# Antibody Fv against DUF5679 domain-containing protein: mutation steps

Target, DUF5679 domain-containing protein from Anaerolineae: MTCFKCKRRFELDPIFVGFELHKLKKKNPSHYQAVCPACRAITKMSVKEMQAELDESAAEIEKMVADYEEEKAKAKAEKKAARKAKTEAKEEETVAEE

Starting binder, an antibody Fv with chains H and L, each numbered sequentially: VH: EVQLQQSGAELVKPGASVKLSCTASGFFSTEISTHWVKQRPEQGLEWIGRIFPGYGYTKYDPKFQGKATITADTSSNTAYLQLSSLTSEDTAVYYCARGYYALYWGQGTTLTVSS VL: DIVLTQSQKFMSTSVGDRVSVTCKASQNVKSKFAWYQQKPGQSPKALIYSASIRNSGVPDRFTGSGSGTDFTLTISNVQSEDLAEYFCQQYYGSPRTFGGGTKLEIK

Structure prediction before any mutation:
């Protein structure tokens, strides 16, 4: 595609586009906001015009989404466990001083 | 035009680790993947994996899991390939390539693993 | 892994000729297919992506064709600078894989 501002051609990765659209599925946008890698201007690309390539890549998009959600959940669980351990250590220290 | 500059040749001993770099001139988008490819005369071209830099999401050929680690630094427009527990089988030329279609390639980095 | 087979490892031709490099995939890869040129001492150069789309700056004498499992790179009006090794690649499945290469020699 072509950036509307700087006129440079750049590619869209259908895996990445599908992944980003998944994060926006509640809004169901009609256009993907493509960031130009050279000048950072946003050029809108019709989701409908991309649909055939997104469908062809659906399995890899679904896997990327699943992997991302799994890693996000794992990191959240690890952070929660670390905070709980720190809180319990502080409570033990306070009781011992009393 | 996009240019990819790779780090210089490496001569390392078996068992060591090495970190190769690939710097894009002009820009380094979180939306554009960077791929690493290994080339040996007998085994040809082998895709190692790719990264989406800003998110840090990677995907590897299973043959390279545990051997290769791909990272990126968006502030310096640089992607990295770290290879661990080096053996003579890791002696190769390593290329970075940019984009889903891999239309832009770096000049390659020769890694020699020698005792 | 999807195996790409380039059955001819070496080909010899003359300037002005027409030559075809073939590649067969072990599974249907649709049109997620590319051709690369590698000249001696250089990195691979992307010629064709999406089976038939020429990369920017690639002469129109290079033509990609095929879909599914059987793919062909045709070089018409071969020039002396076309001395190179040609690799096919699929990016439909993971891992991405390459063919073994076809070395084109110019008489």
């Amino acid at each position: 595609m072509t950036c509307f501002k700087c006129k440079r051609r750049f590619e869209l990765d259908p895996i990445f586009v599908g992944f980003e659209l998944h994060k926006l599925k509640k809004k169901n946008p009609s256009h993907y906001q493509a960031v130009c890698p050279a000048c950072r201007a946003i050029t809108k690309m019709s989701v409908k015009e991309m649909q055939a390539e997104l469908d062809e890549s659906a399995a890899e998009i679904e896997k990327m989404v699943a992997d991302y959600e799994e890693e996000k959940a794992k990191a959240k669980a690890e952070k929660k466990a670390a905070r709980k351990a720190k809180t319990e250590a502080k409570e033990e220290e306070t009781v011992a001083e009393e | 035009e996009v240019q990819l500059q790779q780090s210089g040749a490496e001569l390392v001993k078996p068992g060591a680790s090495v970190k190769l770099s690939c710097t894009a001139s002009g820009f380094f988008s979180t939306e554009i993947s960077t791929h690493w490819v290994k080339q040996r005369p007998e085994q040809g071209l082998e895709w190692i994996g790719r990264i989406f830099p800003g998110y840090g999401y990677t995907k590897y050929d299973p043959k390279f899991q545990g051997k290769a680690t791909i990272t990126a630094d968006t502030s310096s427009n640089t992607a990295y390939l770290q290879l661990s527990s080096l053996t003579s089988e890791d002696t190769a030329v390593y290329y970075c390539a940019r984009g889903y279609y891999a239309l832009y390639w770096g000049q390659g980095t020769t890694l020699t693993v020698s005792s | 892994d999807i195996v790409l087979t380039q059955s001819q490892k070496f080909m010899s031709t003359s300037v002005g000729d027409r030559v075809s490099v073939t590649c067969k995939a072990s599974q249907n890869v649709k049109s997620k297919f590319a051709w690369y040129q590698q000249k001696p001492g250089q990195s691979p150069k992307a010629l064709i992506y999406s089976a038939s789309i020429r990369n920017s700056g690639v002469p129109d004498r290079f033509t990609g064709s095929g879909s599914g499992t059987d793919f062909t790179l045709t070089i018409s009006n071969v020039q002396s600078e076309d001395l190179a090794e040609y690799f096919c690649q699929q990016y439909y499945g993971s891992p991405r894989t390459f063919g073994g290469g076809t070395k084109l020699e110019i008489k």

Every structure, gain, loss and neutral result below is a computational estimate, not a measurement.

## 1. L:S31N

The first mutation was in CDR-L1. L:S31 had no steady contact with the target.

The L:S31N variant was predicted to keep roughly the affinity of the incumbent, which stayed unchanged. L:N31 only grazed target E56. Elsewhere, the hydrogen bonds from H:Y101 to target E53 and from L:K32 to target S57 were gone from the model. The larger polar side chain probably added too little contact to matter.

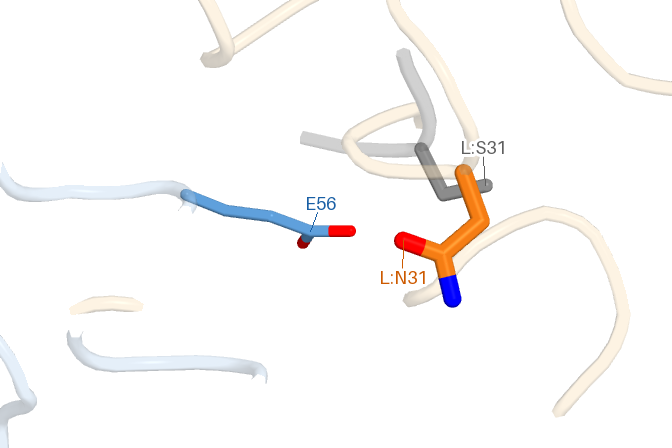
Close-up of L:S31N with target residue E56; the old side chain is gray, the new one orange and the target blue. Here and below, any dashes link polar atoms that lie close in one sampled model; the text follows the consensus of the predictions, so the two can differ.

## 2. H:S33T

H:S33, in CDR-H1, made only slight contact with target D13. The mutation to threonine kept the hydroxyl and added a methyl group.

Affinity annotation (H:S33T): predicted to show about no departure from the incumbent, which was kept. H:T33 formed a hydrogen bond to D13, and L:Y92 now packed on target E56, but H:Y101 lost its hydrogen bond to E53. These gains and losses may have roughly offset each other.

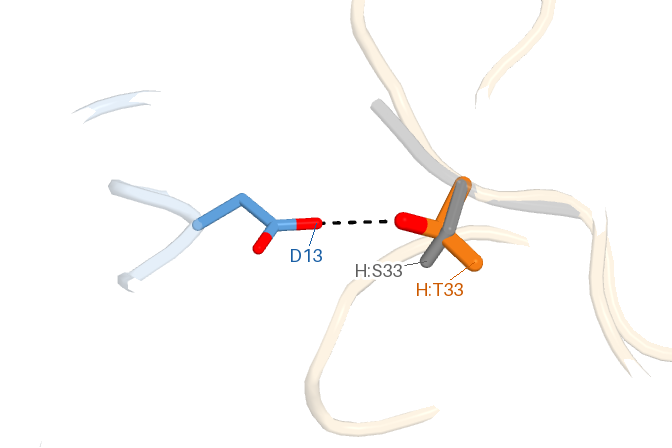
Close-up of H:S33T near target residue D13, with the old binder laid onto the new pose.

## 3. H:E31R

H:E31, also in CDR-H1, packed against target F16 and hydrogen-bonded to target Y32. The mutation reversed its charge.

Swapping in H:E31R was predicted to leave the binder about equally good, so the incumbent stood. H:R31 still packed on F16, reached target V35 and formed a salt bridge with target E20, while the bond to Y32 was lost. This part of the target offers both acidic and basic residues, which may be why either charge was tolerated.

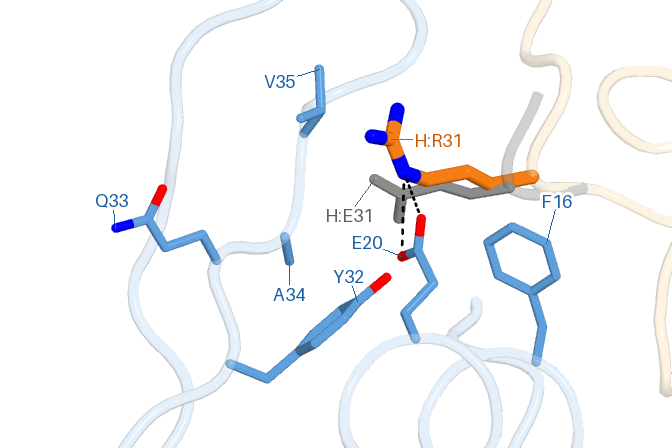
Close-up of H:E31R with target residues F16, E20, Y32, Q33, A34 and V35.

## 4. H:F52Y

H:F52, in CDR-H2, packed on target D13, F16 and M64. The mutation kept the aromatic ring and added a hydroxyl.

Relative to the incumbent, H:F52Y made the binder a better one by prediction, and it became the new incumbent. H:Y52 kept all three packing contacts and gained a hydrogen bond to D13. L:Y49 also began to pack on and hydrogen-bond to target E11, while H:S29 lost its packing on target P37 and H:Y100 its backbone hydrogen bond to E11. The likely reason is that tyrosine satisfied the polar D13 without giving up the greasy contacts.

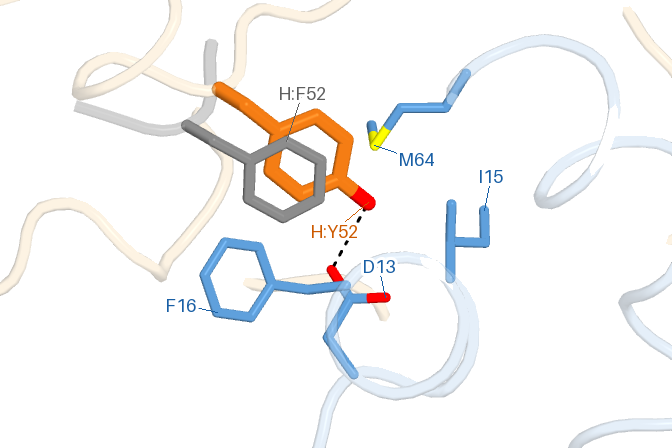
Close-up of H:F52Y with target residues D13, I15, F16 and M64.

## 5. H:Y52H

The same position was mutated again. H:Y52 now held the hydrogen bond to D13 as well as the packing on D13, F16 and M64.

The H:Y52H variant was predicted to lose a large amount of affinity for the target, and H:Y52 stayed. H:H52 touched D13 and F16 only lightly and no longer reached M64. Three other contacts disappeared: H:Y57 packing on target Y68, the L:K32 salt bridge with E53, and the L:Y49 hydrogen bond to E11. H:Y100 regained its backbone hydrogen bond to E11. Histidine, smaller and more polar, probably could not replace tyrosine's combined packing and hydrogen bonding.

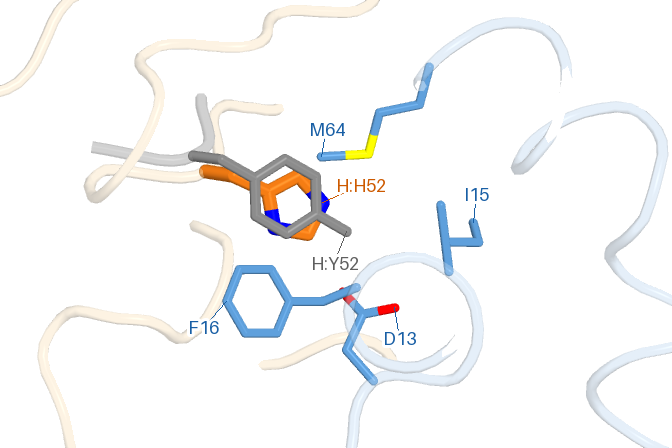
Close-up of H:Y52H with target residues D13, I15, F16 and M64.

## 6. H:Y100L

H:Y100, in CDR-H3, packed on target D13, P14 and I15. The mutation replaced its aromatic ring with a smaller aliphatic chain.

Affinity annotation (H:Y100L): a large predicted decline from the incumbent, which was kept. H:L100 packed only on D13, and the hydrogen bonds from L:K32 to S57 and from L:Y49 to E11 were lost. Leucine is hydrophobic too, so the missing size and aromatic surface are the likelier cause.

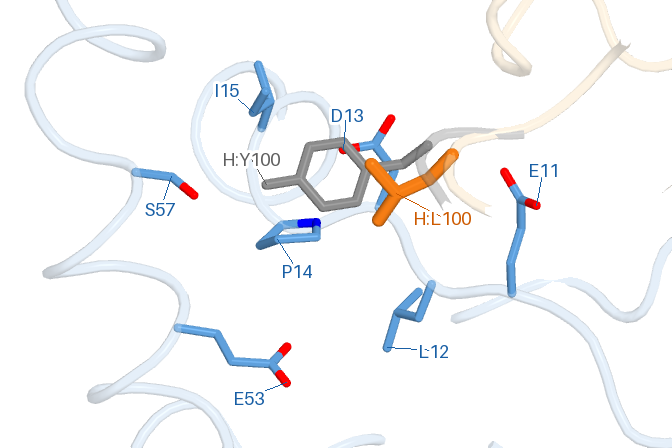
Close-up of H:Y100L with target residues E11, L12, D13, P14, I15, E53 and S57.

## 7. H:S33A

H:S33 was revisited, still in only slight contact with D13. This mutation removed the hydroxyl.

Swapping in H:S33A was predicted to leave a weaker binder, so the serine stayed. H:A33 had no steady contact with the target. Losing a polar group beside the acidic D13 may explain the decline, although the original contact was slight.

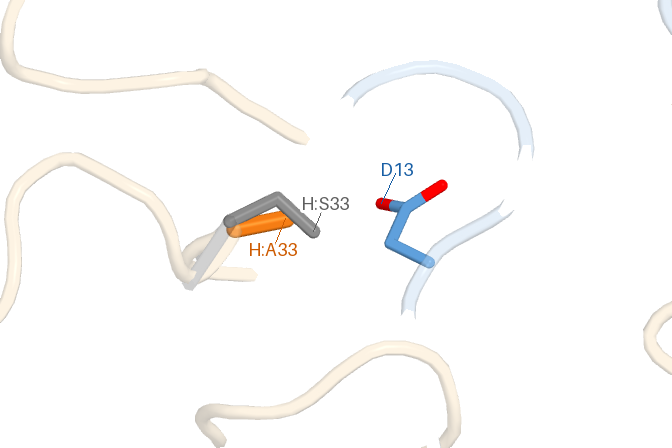
Close-up of H:S33A near target residue D13.

## 8. H:F28L/H:I32V/H:Y100M

Three mutations came together. In CDR-H1, H:F28 lightly touched target P37 and R40, and H:I32 lightly touched P37. In CDR-H3, H:Y100 packed on D13, P14 and I15.

Relative to the incumbent, H:F28L/H:I32V/H:Y100M made a poorer binder by prediction, and none of the three was carried forward. H:L28 kept only a light touch on P37, H:V32 had no steady contact, and H:M100 packed on D13 and P14 but not I15. L:Y49 again lost its hydrogen bond to E11. All three side chains lost contact, and the step cannot divide the blame among them.

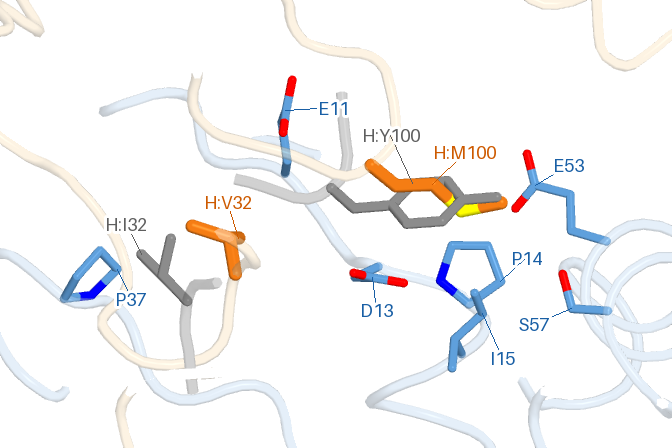
Close-up of H:Y100M and H:I32V with target residues E11, D13, P14, I15, P37, E53 and S57.

## 9. H:Y57I

H:Y57, in CDR-H2, packed on target F19, M64 and Y68. The mutation exchanged an aromatic, partly polar side chain for a compact aliphatic one.

The H:Y57I variant was predicted to gain affinity for the target and became the incumbent. H:I57 packed on the same three residues, so the contacts do not explain the gain. An aliphatic side chain is at least compatible with such a largely hydrophobic patch.

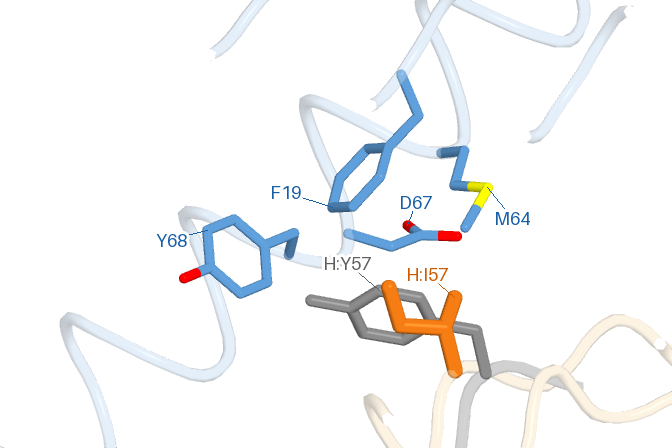
Close-up of H:Y57I with target residues F19, M64, D67 and Y68.

## 10. H:T30P

H:T30, in CDR-H1, had no steady contact with the target.

Affinity annotation (H:T30P): predicted to show about no departure from the incumbent, which was kept. H:P30 grazed target R40, and nothing else of note changed. So slight a contact would be expected to count for little.

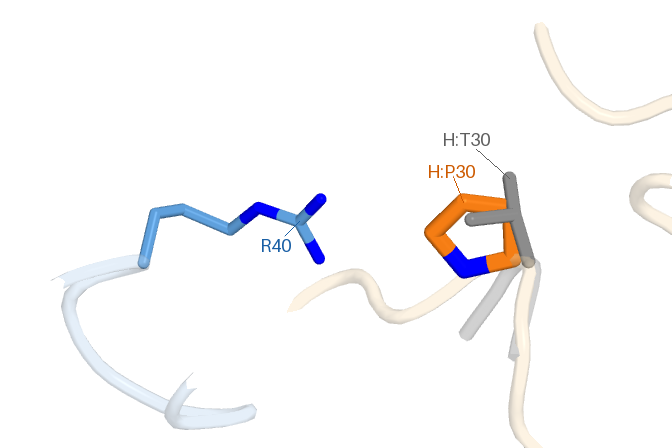
Close-up of H:T30P near target residue R40.

## 11. H:F28H

H:F28 shared a backbone-to-backbone hydrogen bond with P37 and packed on R40. The mutation made its side chain smaller and more polar.

Swapping in H:F28H was predicted to leave the binder about equally good, and the phenylalanine stayed. H:H28 kept both contacts, and its side chain added a hydrogen bond to the backbone of target A38. The contacts do not show why this extra bond brought no predicted benefit.

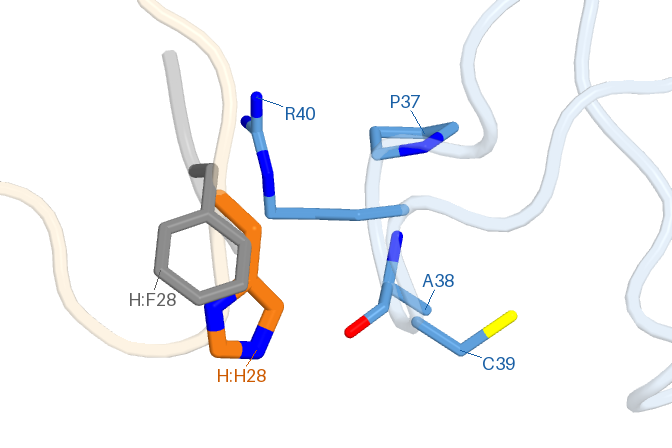
Close-up of H:F28H with target residues P37, A38, C39 and R40.

## 12. H:Y100Q

H:Y100 was again packed on D13, P14 and I15. Here the mutation introduced a polar, non-aromatic side chain.

Relative to the incumbent, H:Y100Q made a far poorer binder by prediction, so the tyrosine remained. H:Q100 packed only on D13, though its backbone hydrogen-bonded to E11 and L:K32 gained a salt bridge with E56. Those polar contacts apparently did not make up for the lost aromatic packing on P14 and I15.

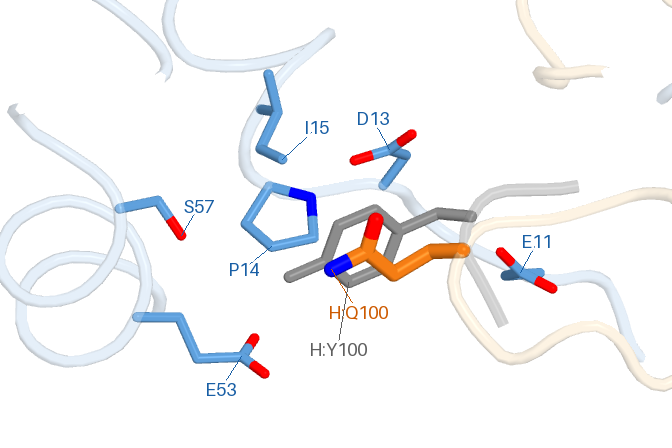
Close-up of H:Y100Q with target residues E11, D13, P14, I15, E53 and S57.

## 13. H:Y55F

H:Y55, in CDR-H2, packed on F16, F19 and Y68 and hydrogen-bonded to E20 and target K23. The mutation removed only its hydroxyl.

The H:Y55F variant was predicted to lose affinity for the target, and the incumbent held. H:F55 kept the packing and added M64, but both hydrogen bonds were gone, as was H:Y52's packing on F16. The lost hydroxyl, next to two charged residues, is the probable cause.

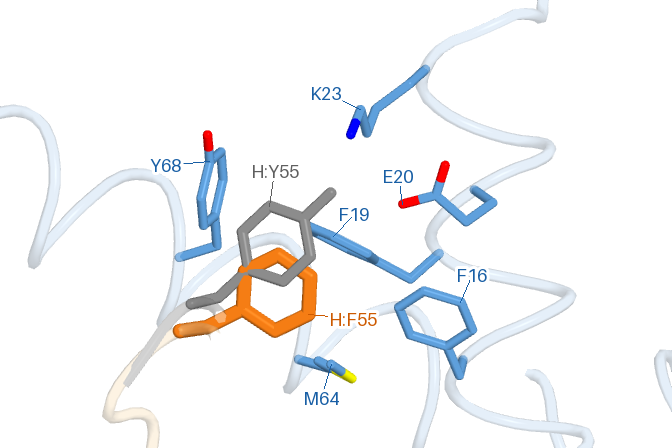
Close-up of H:Y55F with target residues F16, F19, E20, K23, M64 and Y68.

## 14. L:R54K

L:R54, in CDR-L2, had no steady contact with the target. The mutation kept its positive charge.

Affinity annotation (L:R54K): predicted to show about no departure from the incumbent, which was kept. L:K54 made no steady contact either, in line with a conservative change away from the interface.

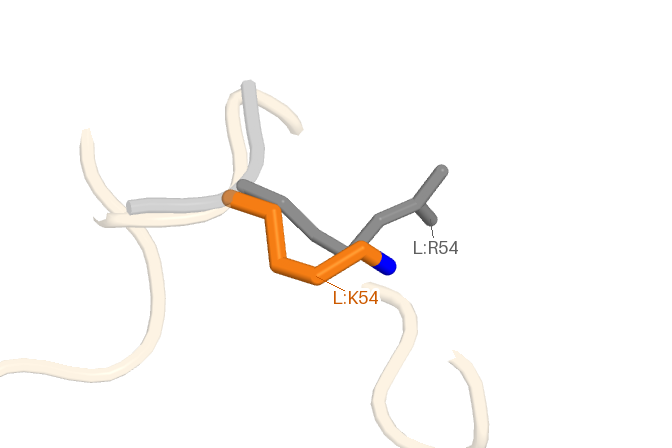
Close-up of L:R54K, with no target residue close enough to be drawn.

## 15. H:T30P/H:G54K/L:G93S

Three mutations were combined: H:T30P in CDR-H1, H:G54K in CDR-H2 and L:G93S in CDR-L3. None of the old residues had a steady contact with the target.

Swapping in H:T30P/H:G54K/L:G93S was predicted to leave a stronger binder, and all three were carried into the new incumbent. H:K54 formed a salt bridge with E20, H:P30 grazed R40, and L:S93 grazed target E60 and K63. H:I32 now packed on P37, and H:Y55 on E20 and K23, while H:Y55's hydrogen bond to K23 and L:K32's to S57 were lost. The new salt bridge is a plausible contributor, but H:G54K was never tested alone; H:T30P alone had been neutral.

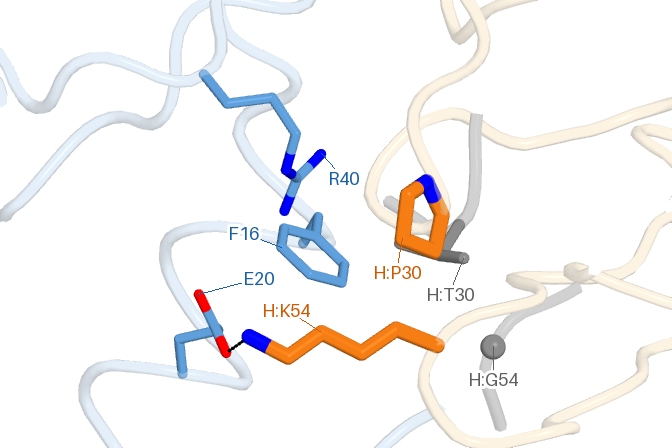
Close-up of H:G54K and H:T30P with target residues F16, E20 and R40.

## 16. H:Y100K/L:K32V/L:S94D

Again three mutations came together. H:Y100 packed on D13, P14 and I15. L:K32, in CDR-L1, formed salt bridges with E53 and E56 and packed on E56. L:S94, in CDR-L3, hydrogen-bonded to E60 through both backbone and side chain.

Relative to the incumbent, H:Y100K/L:K32V/L:S94D made a far poorer binder by prediction, and none was carried forward. H:K100 packed only on I15 and hydrogen-bonded to S57, L:V32 kept just the packing on E56, and L:D94 put a negative charge near E60. The whole pose shifted, and H:E31 lost a salt bridge with R40. Losing a positive charge and adding a negative one beside acidic residues probably hurt, but the shares of the three mutations cannot be separated.

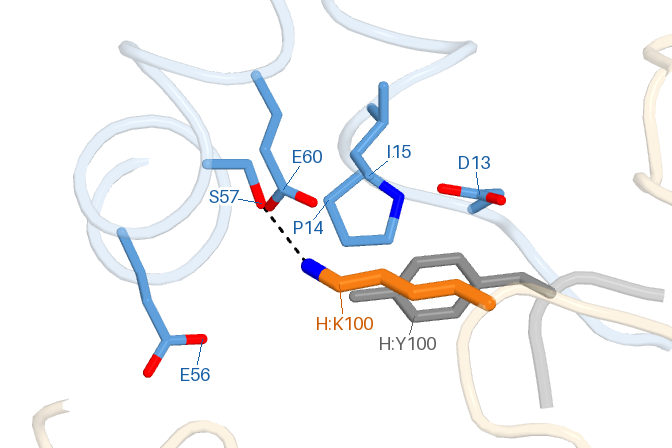
Close-up of H:Y100K with target residues D13, P14, I15, E56, S57 and E60.

## Final design

The overall best was the incumbent from step 15: the starting binder plus H:F52Y, H:Y57I, H:T30P, H:G54K and L:G93S. It was predicted to be a far better binder than the start.

Final binder, chains H and L: VH: EVQLQQSGAELVKPGASVKLSCTASGFFSPEISTHWVKQRPEQGLEWIGRIYPKYGITKYDPKFQGKATITADTSSNTAYLQLSSLTSEDTAVYYCARGYYALYWGQGTTLTVSS VL: DIVLTQSQKFMSTSVGDRVSVTCKASQNVKSKFAWYQQKPGQSPKALIYSASIRNSGVPDRFTGSGSGTDFTLTISNVQSEDLAEYFCQQYYSSPRTFGGGTKLEIK

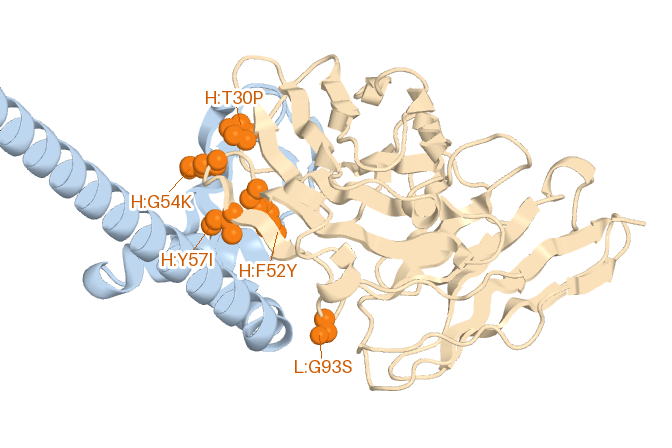
The whole final complex, with the target pale blue, the binder pale orange and the side chains that differ from the start as orange spheres.

## What this target wants from a binder

The predictions favor a heavy chain that combines aromatic packing with well-placed polar groups. H:Y100 should stay tyrosine, against D13, P14 and I15: leucine and glutamine each brought a large predicted loss, and the combinations with methionine or lysine there also fell. H:52 also favors tyrosine, which packs on F16 and M64 while bonding to D13; phenylalanine was predicted weaker and histidine much weaker. H:Y55 needs its hydroxyl near E20 and K23 as well as its ring.

H:57 favors isoleucine over tyrosine against F19, M64 and Y68. At H:33, a small side chain with a hydroxyl is favored, since threonine was neutral and alanine worse.

Around the acidic residues E20, E53, E56 and E60, positive or neutral polar side chains look the better choice. H:K54 and L:K32 fit that pattern, but both were changed only in combinations, so this advice is tentative. Added negative charge near E60 is best avoided, with the same doubt.

Positions H:30, L:31 and L:54 appear permissive to the single changes tried, as does H:31 to a reversal of charge. H:28 accepted histidine, while leucine there was tried only within a losing combination.